# Substitutions in a minibinder against Polyphaga glycine cleavage system H protein

The target is glycine cleavage system H protein from Polyphaga.

Target sequence: MVVQRFIMCAANSVTKARILNQCRKQMTNRLIHTSRWMFAERLYTNKHEWVEVDGETGTIGISQYAQEALGDVVYAQLPDVDTVLKQKDECGALESVKAASEVYSPISGKVIEKNLNIEETPSLINSSCYDKGWLFKVKLSNKEELSGLMTEEQYNDFVKTQEH

Starting binder sequence: SHYATDQDVVDFFSLLIRLKVLKRNGLQNSQEFRNVRRQLERYLEKFRRAGHPRFERRRRHFRRVLQ

All structures and binding effects described here are computed, and only experiments could confirm them.

## p.Arg54Phe

The p.Arg54Phe mutant scores far below the starting design, which remains the parent sequence. On binder helix 3, Arg54 forms a salt bridge with target Glu95 and hydrogen bonds to the target backbone at Ser96, Val97 and Ala99. Phenylalanine offers neither charge nor side-chain donors, which probably explains why the mutant cannot be placed reliably.

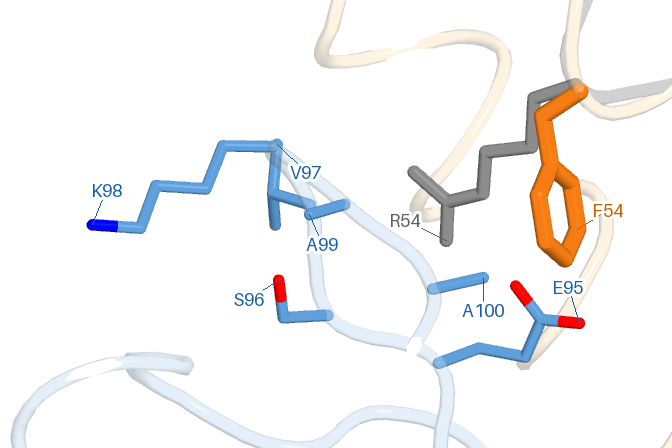
p.Arg54Phe overlaid on the parent pose near target Glu95 and Ser96 to Ala100, with the old side chain gray, the new one orange and target residues blue. In every panel, a dashed line is a polar contact in that particular model; the text follows the consensus of the predictions, so the two can differ.

## p.Arg24Ile/p.His61Thr

This mutant scores about level with the parent sequence and is not retained. On binder helix 1, Ile24 gives up arginine's salt bridges to target Glu119 and Glu120. On helix 3, Thr61 rests against target Tyr75, whereas histidine hydrogen bonds to target Gln77. Binder Arg57 also replaces Arg58 as a partner of target Glu95, so new contacts may offset the losses.

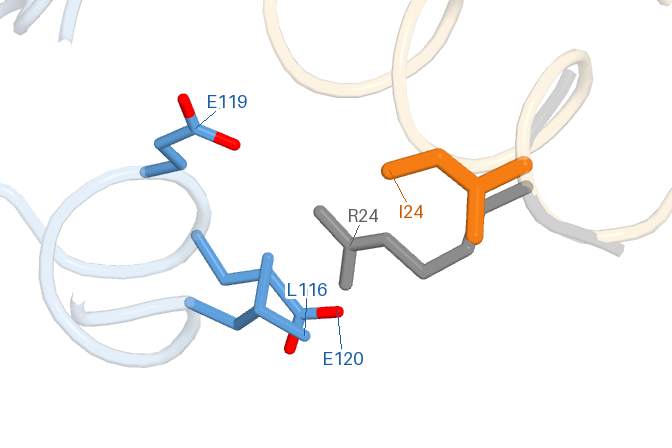
p.Arg24Ile beside target Leu116, Glu119 and Glu120.

## p.Leu16Val/p.Ile17Met

The calculation strongly disfavors this pair. In the parent's helix 1, Leu16 lies against target Tyr75, and Ile17 against target Glu120 and Pro122. Both replacements are hydrophobic, yet no dependable binding mode emerges. Side-chain shape seems to matter, though this mutant cannot show at which position.

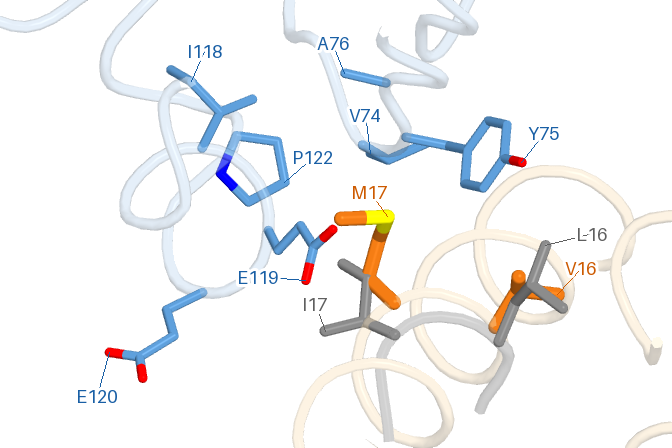
p.Leu16Val/p.Ile17Met near target Tyr75, Glu120 and Pro122.

## p.Arg58Asn/p.Phe62Asn

With these helix 3 substitutions, the binder is predicted to bind much more weakly. In the parent, Arg58 pairs with target Glu95, which binder Phe62 only grazes; the mutant's placement is uncertain. Asparagine is a poor helix former, and losing a large hydrophobic side chain could unsettle the binder's fold, but neither effect is isolated.

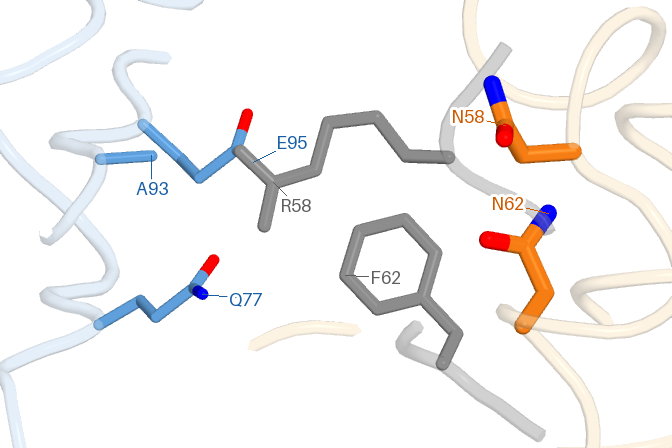
p.Arg58Asn/p.Phe62Asn overlaid on the parent pose near target Gln77, Ala93 and Glu95.

## p.Val9Leu

The p.Val9Leu mutant scores above the starting design and becomes the parent sequence. On binder helix 1, Val9 sits against target Val97, while the larger leucine only brushes it. Binder His61 gains contact with target Tyr75. The local contacts do not explain the improvement, although leucine's greater helix propensity might contribute.

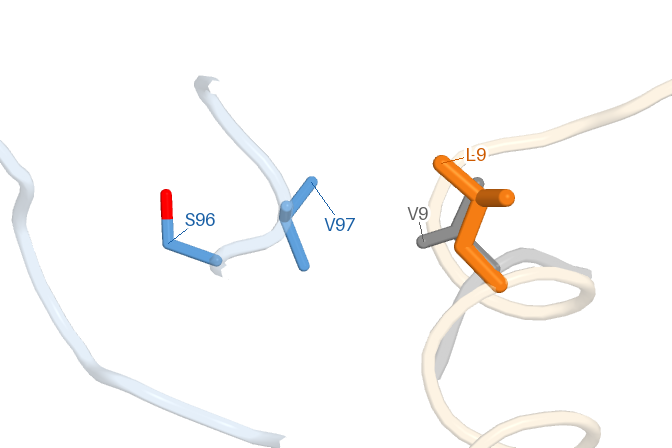
p.Val9Leu beside target Ser96 and Val97.

## p.Phe13Val

This substitution is strongly disfavored relative to the new parent sequence. The ring of Phe13, on binder helix 1, lies against Val74, Tyr75 and Glu95 in the target's strands. With valine, which is shorter and branches next to the backbone, the model finds no convincing complex. Either difference could be responsible on this evidence.

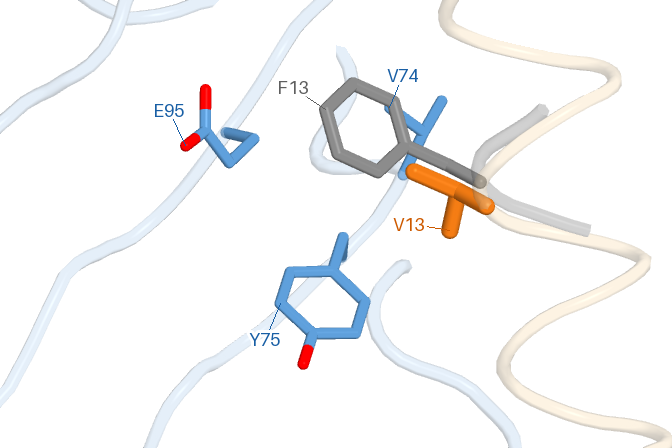
p.Phe13Val overlaid on the parent pose near target Val74, Tyr75 and Glu95.

## p.Phe13Ile

Isoleucine at binder position 13 also scores far below the parent sequence. The ring's contacts with target Val74, Tyr75 and Glu95 again give way to an uncertain placement. Isoleucine is larger than valine but shares its β-branching, which may suit this helical site poorly.

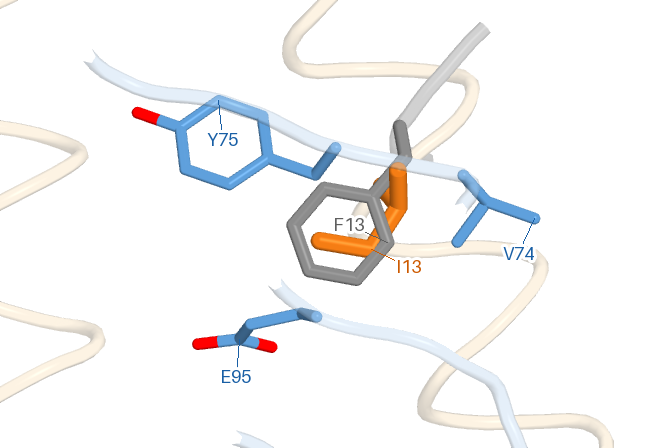
p.Phe13Ile beside target Val74, Tyr75 and Glu95.

## p.Ile17Tyr/p.Lys20Thr

Much weaker binding is predicted for this helix 1 pair. Binder Tyr17 touches target Glu119 and Glu120 but loses isoleucine's contacts with target Tyr75 and Pro122. Binder Thr20 keeps neither lysine's contact with Tyr75 nor its salt bridge to Glu119. Binder Arg24 also loses its bridge to Glu120 and approaches the like-charged target Lys114. The whole patch appears disturbed, and either substitution could be the cause.

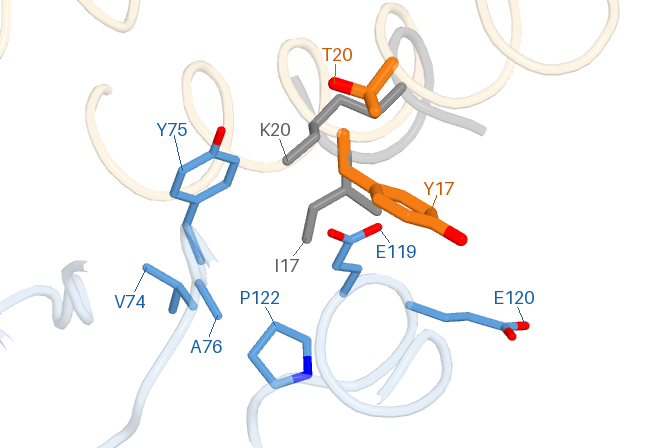
p.Ile17Tyr/p.Lys20Thr near target Tyr75, Glu119, Glu120 and Pro122.

## p.Lys20Gln

The calculation is essentially indifferent to p.Lys20Gln, so the parent sequence stays. Binder Gln20 loses the salt bridge to target Glu119 but still lies along target Tyr75. This suggests that a positive charge is dispensable here.

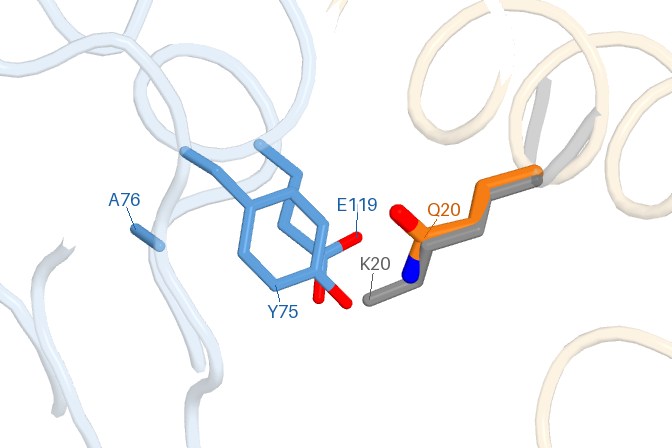
p.Lys20Gln beside target Tyr75, Ala76 and Glu119.

## p.Lys20Arg/p.His61Phe

This mutant scores far below the parent sequence. Binder Arg20 trades lysine's salt bridge for hydrogen bonds to target Tyr75 and the target backbone at Ala76 and Glu119. Binder Phe61 still touches target Gln77 but loses histidine's packing and hydrogen bond with Tyr75. The added bonds at position 20 do not rescue the pair, and the contacts do not establish which substitution is costly.

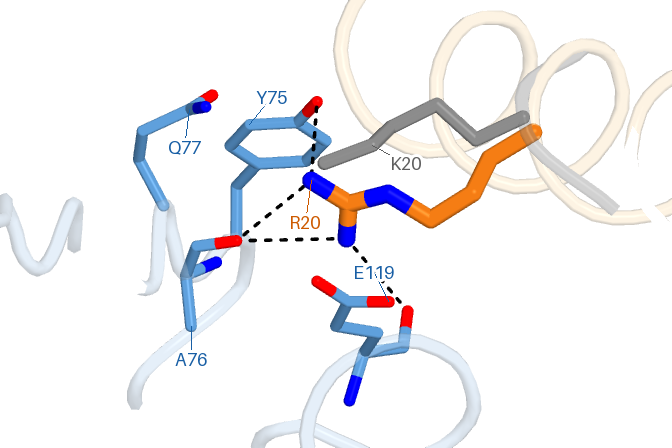
p.Lys20Arg beside target Tyr75, Ala76, Gln77 and Glu119.

## p.Ile17Met

On its own, p.Ile17Met is strongly disfavored by the calculation. Binder Met17 still reaches target Tyr75 and Pro122 but touches Glu119 in place of Glu120, while binder Lys20 loses its salt bridge to Glu119. Compact isoleucine may fit between the target's strand and helix better than a longer side chain does. Methionine could therefore also account for the p.Leu16Val/p.Ile17Met result.

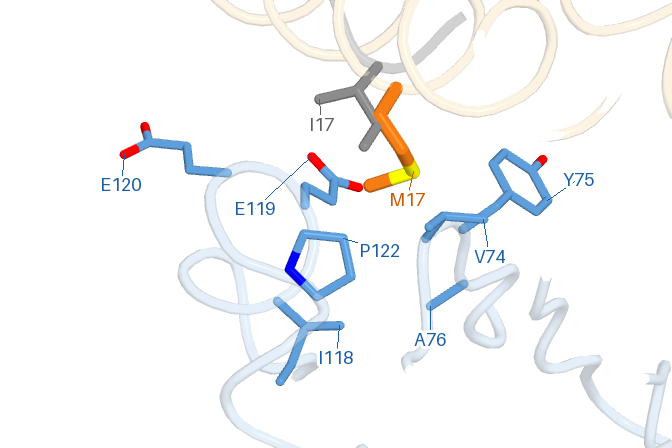
p.Ile17Met near target Tyr75, Glu119, Glu120 and Pro122.

## p.Ile17Met/p.Arg54His

This combination is predicted to bind more weakly than the parent sequence. Binder Met17 keeps target Tyr75 and Pro122 but not Glu120, and binder His54 retains none of arginine's hold on target Glu95 and the adjoining loop. The binder shifts, and its Arg57 pairs with Glu95. That rearrangement may be why the penalty is smaller than for p.Ile17Met alone.

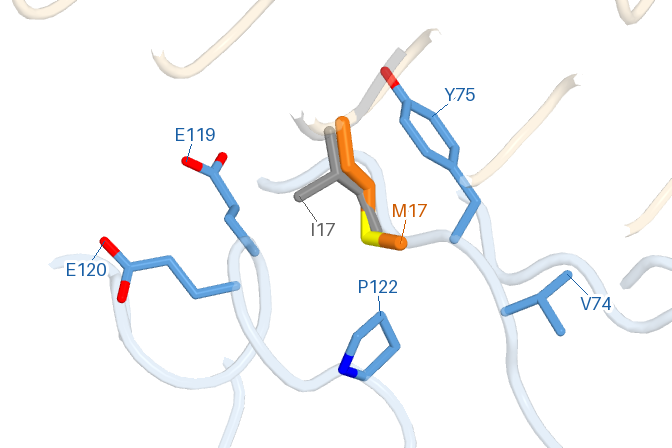
p.Ile17Met in the double mutant, near target Tyr75, Glu120 and Pro122.

## p.Phe13Ile/p.Arg24Gln

The p.Phe13Ile/p.Arg24Gln mutant scores far below the parent sequence. It removes the binder's ring over target Val74 and Tyr75, along with a charge facing target Glu119 and Glu120, and yields no trustworthy complex. Since p.Phe13Ile alone behaves similarly, little can be inferred about glutamine.

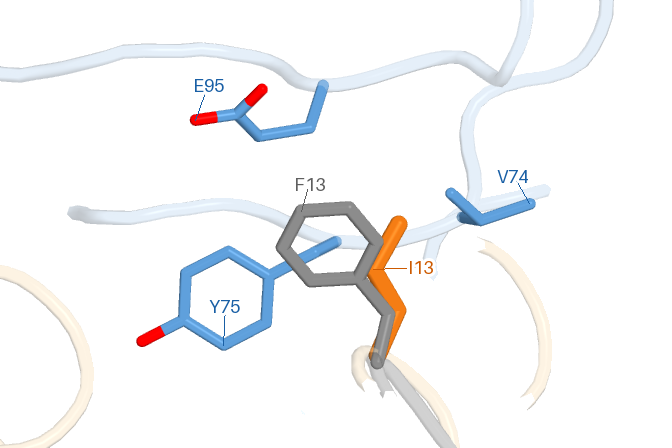
p.Phe13Ile in the double mutant, overlaid on the parent pose near target Val74, Tyr75 and Glu95.

## p.Phe13Ser

Predicted binding is about unchanged with p.Phe13Ser, which is not carried forward. Binder Ser13 touches target Val74 but no longer Tyr75 or Glu95. Elsewhere in the binder, Lys20 bonds to the target backbone at Ala76 and Arg57 pairs with target Glu95, while His61 loses contacts. The ring is thus replaceable, perhaps through this compensation, and the valine and isoleucine penalties more likely reflect β-branching than lost size.

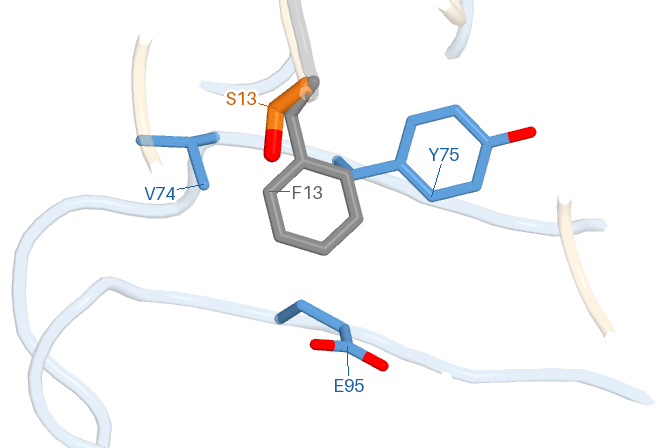
p.Phe13Ser beside target Val74, Tyr75 and Glu95.

## p.Lys20Gln/p.Arg60Lys

This pair scores on a par with the parent sequence, which is kept. Binder Gln20 again gives up the salt bridge to target Glu119, here both touching and hydrogen bonding to target Tyr75. Position 60 on binder helix 3 makes no persistent target contact with either side chain, consistent with a neutral exchange.

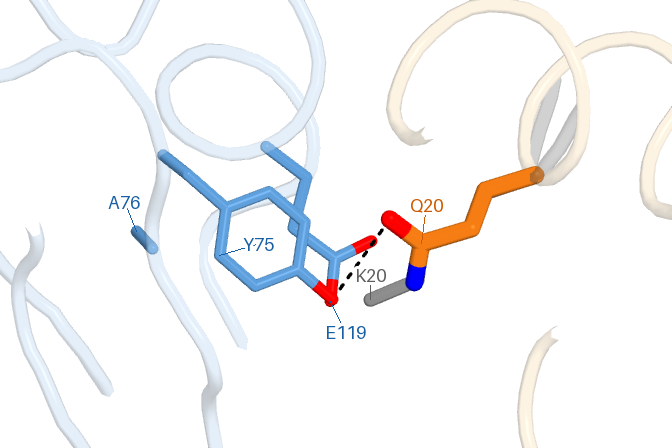
p.Lys20Gln in the double mutant, beside target Tyr75, Ala76 and Glu119.

## p.Leu16Glu/p.His61Tyr

The calculation heavily disfavors these substitutions. Binder Glu16 keeps leucine's contact with target Tyr75 and adds a hydrogen bond to it. Binder Tyr61 loses histidine's bond to Tyr75 and lies against target Gln77 and Ala93. Partly burying a carboxylate near an acidic surface may be costly, as may a larger ring at position 61, but the effects are not separated.

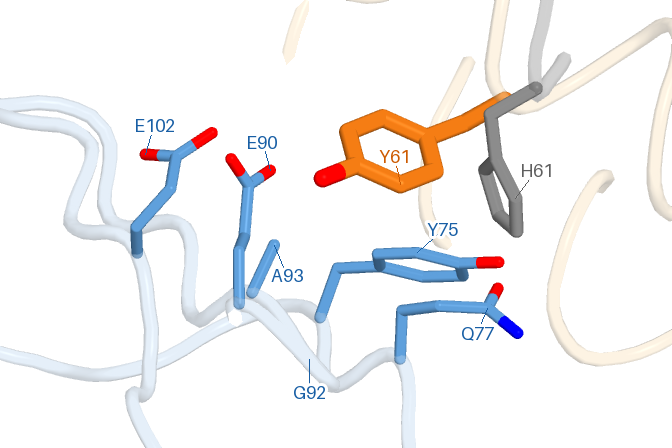
p.His61Tyr near target Tyr75, Gln77 and Ala93.

## p.Leu16Ala/p.Arg59Glu

This mutant is predicted to bind more tightly and becomes the parent sequence, retaining Leu9. Binder Ala16 still touches target Tyr75, while position 59 on helix 3 has no lasting target contact before or after. Binder Lys20 gains a hydrogen bond to the backbone of target Ala76, and binder Arg58 reaches target Ala100, but binder His61 lets go of target Tyr75 and Gln77. The benefit may be indirect and cannot be assigned to either substitution.

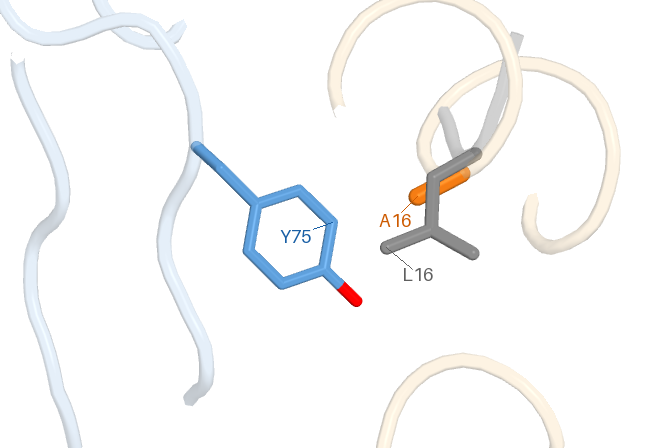
p.Leu16Ala beside target Tyr75.

## p.Ala16Leu/p.Arg58Met

The calculation favors p.Ala16Leu/p.Arg58Met over the parent sequence, and both substitutions are kept. Restored binder Leu16 contacts target Tyr75, as alanine does. Binder Met58 abandons arginine's salt bridges to target Glu95 and Glu102 and its contact with target Ala100, but neighboring binder Arg57 takes these over. Arg57 may be better placed for the role, although the return of leucine could also contribute.

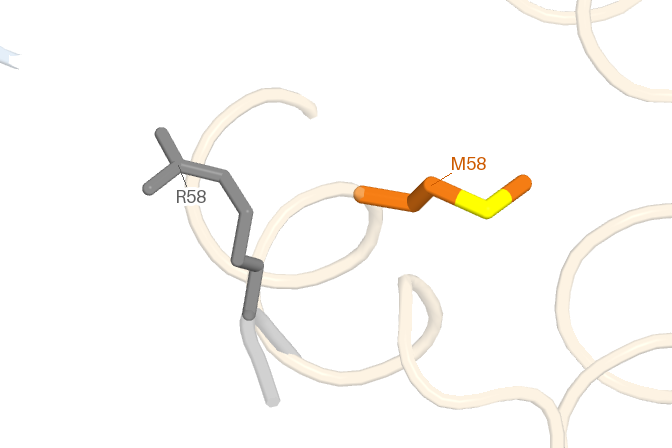
p.Arg58Met with the previous binder overlaid on the new pose and no target residue near enough to draw.

## The resulting design: p.Val9Leu/p.Arg58Met/p.Arg59Glu

This last mutant is the best overall, scoring far above the starting design with a confidently modelled interface. None of its changed side chains is a steady target contact, which suggests that they act through the binder's conformation or the placement of their neighbors.

Final binder sequence: SHYATDQDLVDFFSLLIRLKVLKRNGLQNSQEFRNVRRQLERYLEKFRRAGHPRFERMERHFRRVLQ

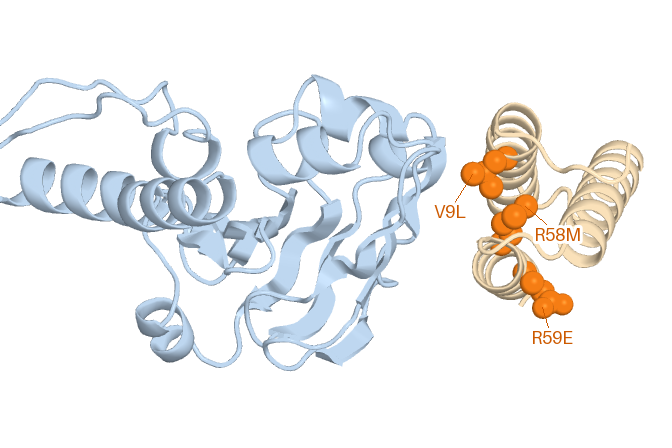
The final complex, with the target pale blue, the binder pale orange and the side chains of p.Val9Leu/p.Arg58Met/p.Arg59Glu as orange spheres.

## What the predictions favor against this target

The predictions favor hydrophobic packing around target Tyr75, flanked by basic side chains facing the target's glutamates. On binder helix 1, Phe13, Leu16 and Ile17 supply the packing. Position 17 does best with isoleucine, while serine is tolerated at 13, as is alanine at 16 alongside Glu59. Binder position 20 suits a long polar side chain, lysine or glutamine, that reaches target Tyr75. Binder Arg24 pairs with target Glu119 and Glu120 but appears replaceable.

On binder helix 3, the calculation favors Arg54, which engages both target Glu95 and the backbone of the adjoining loop. Another binder arginine, at 57 in the best design, bridges target Glu95 and Glu102, and binder His61 contacts target Tyr75 and Glu95.

The clearest binder substitutions to avoid are valine or isoleucine at 13, methionine at 17 and phenylalanine at 54. Larger aromatic rings at 61, glutamate at 16, tyrosine at 17 with threonine at 20, and asparagines at 58 and 62 also warrant caution, although each appears only in a disfavored double mutant.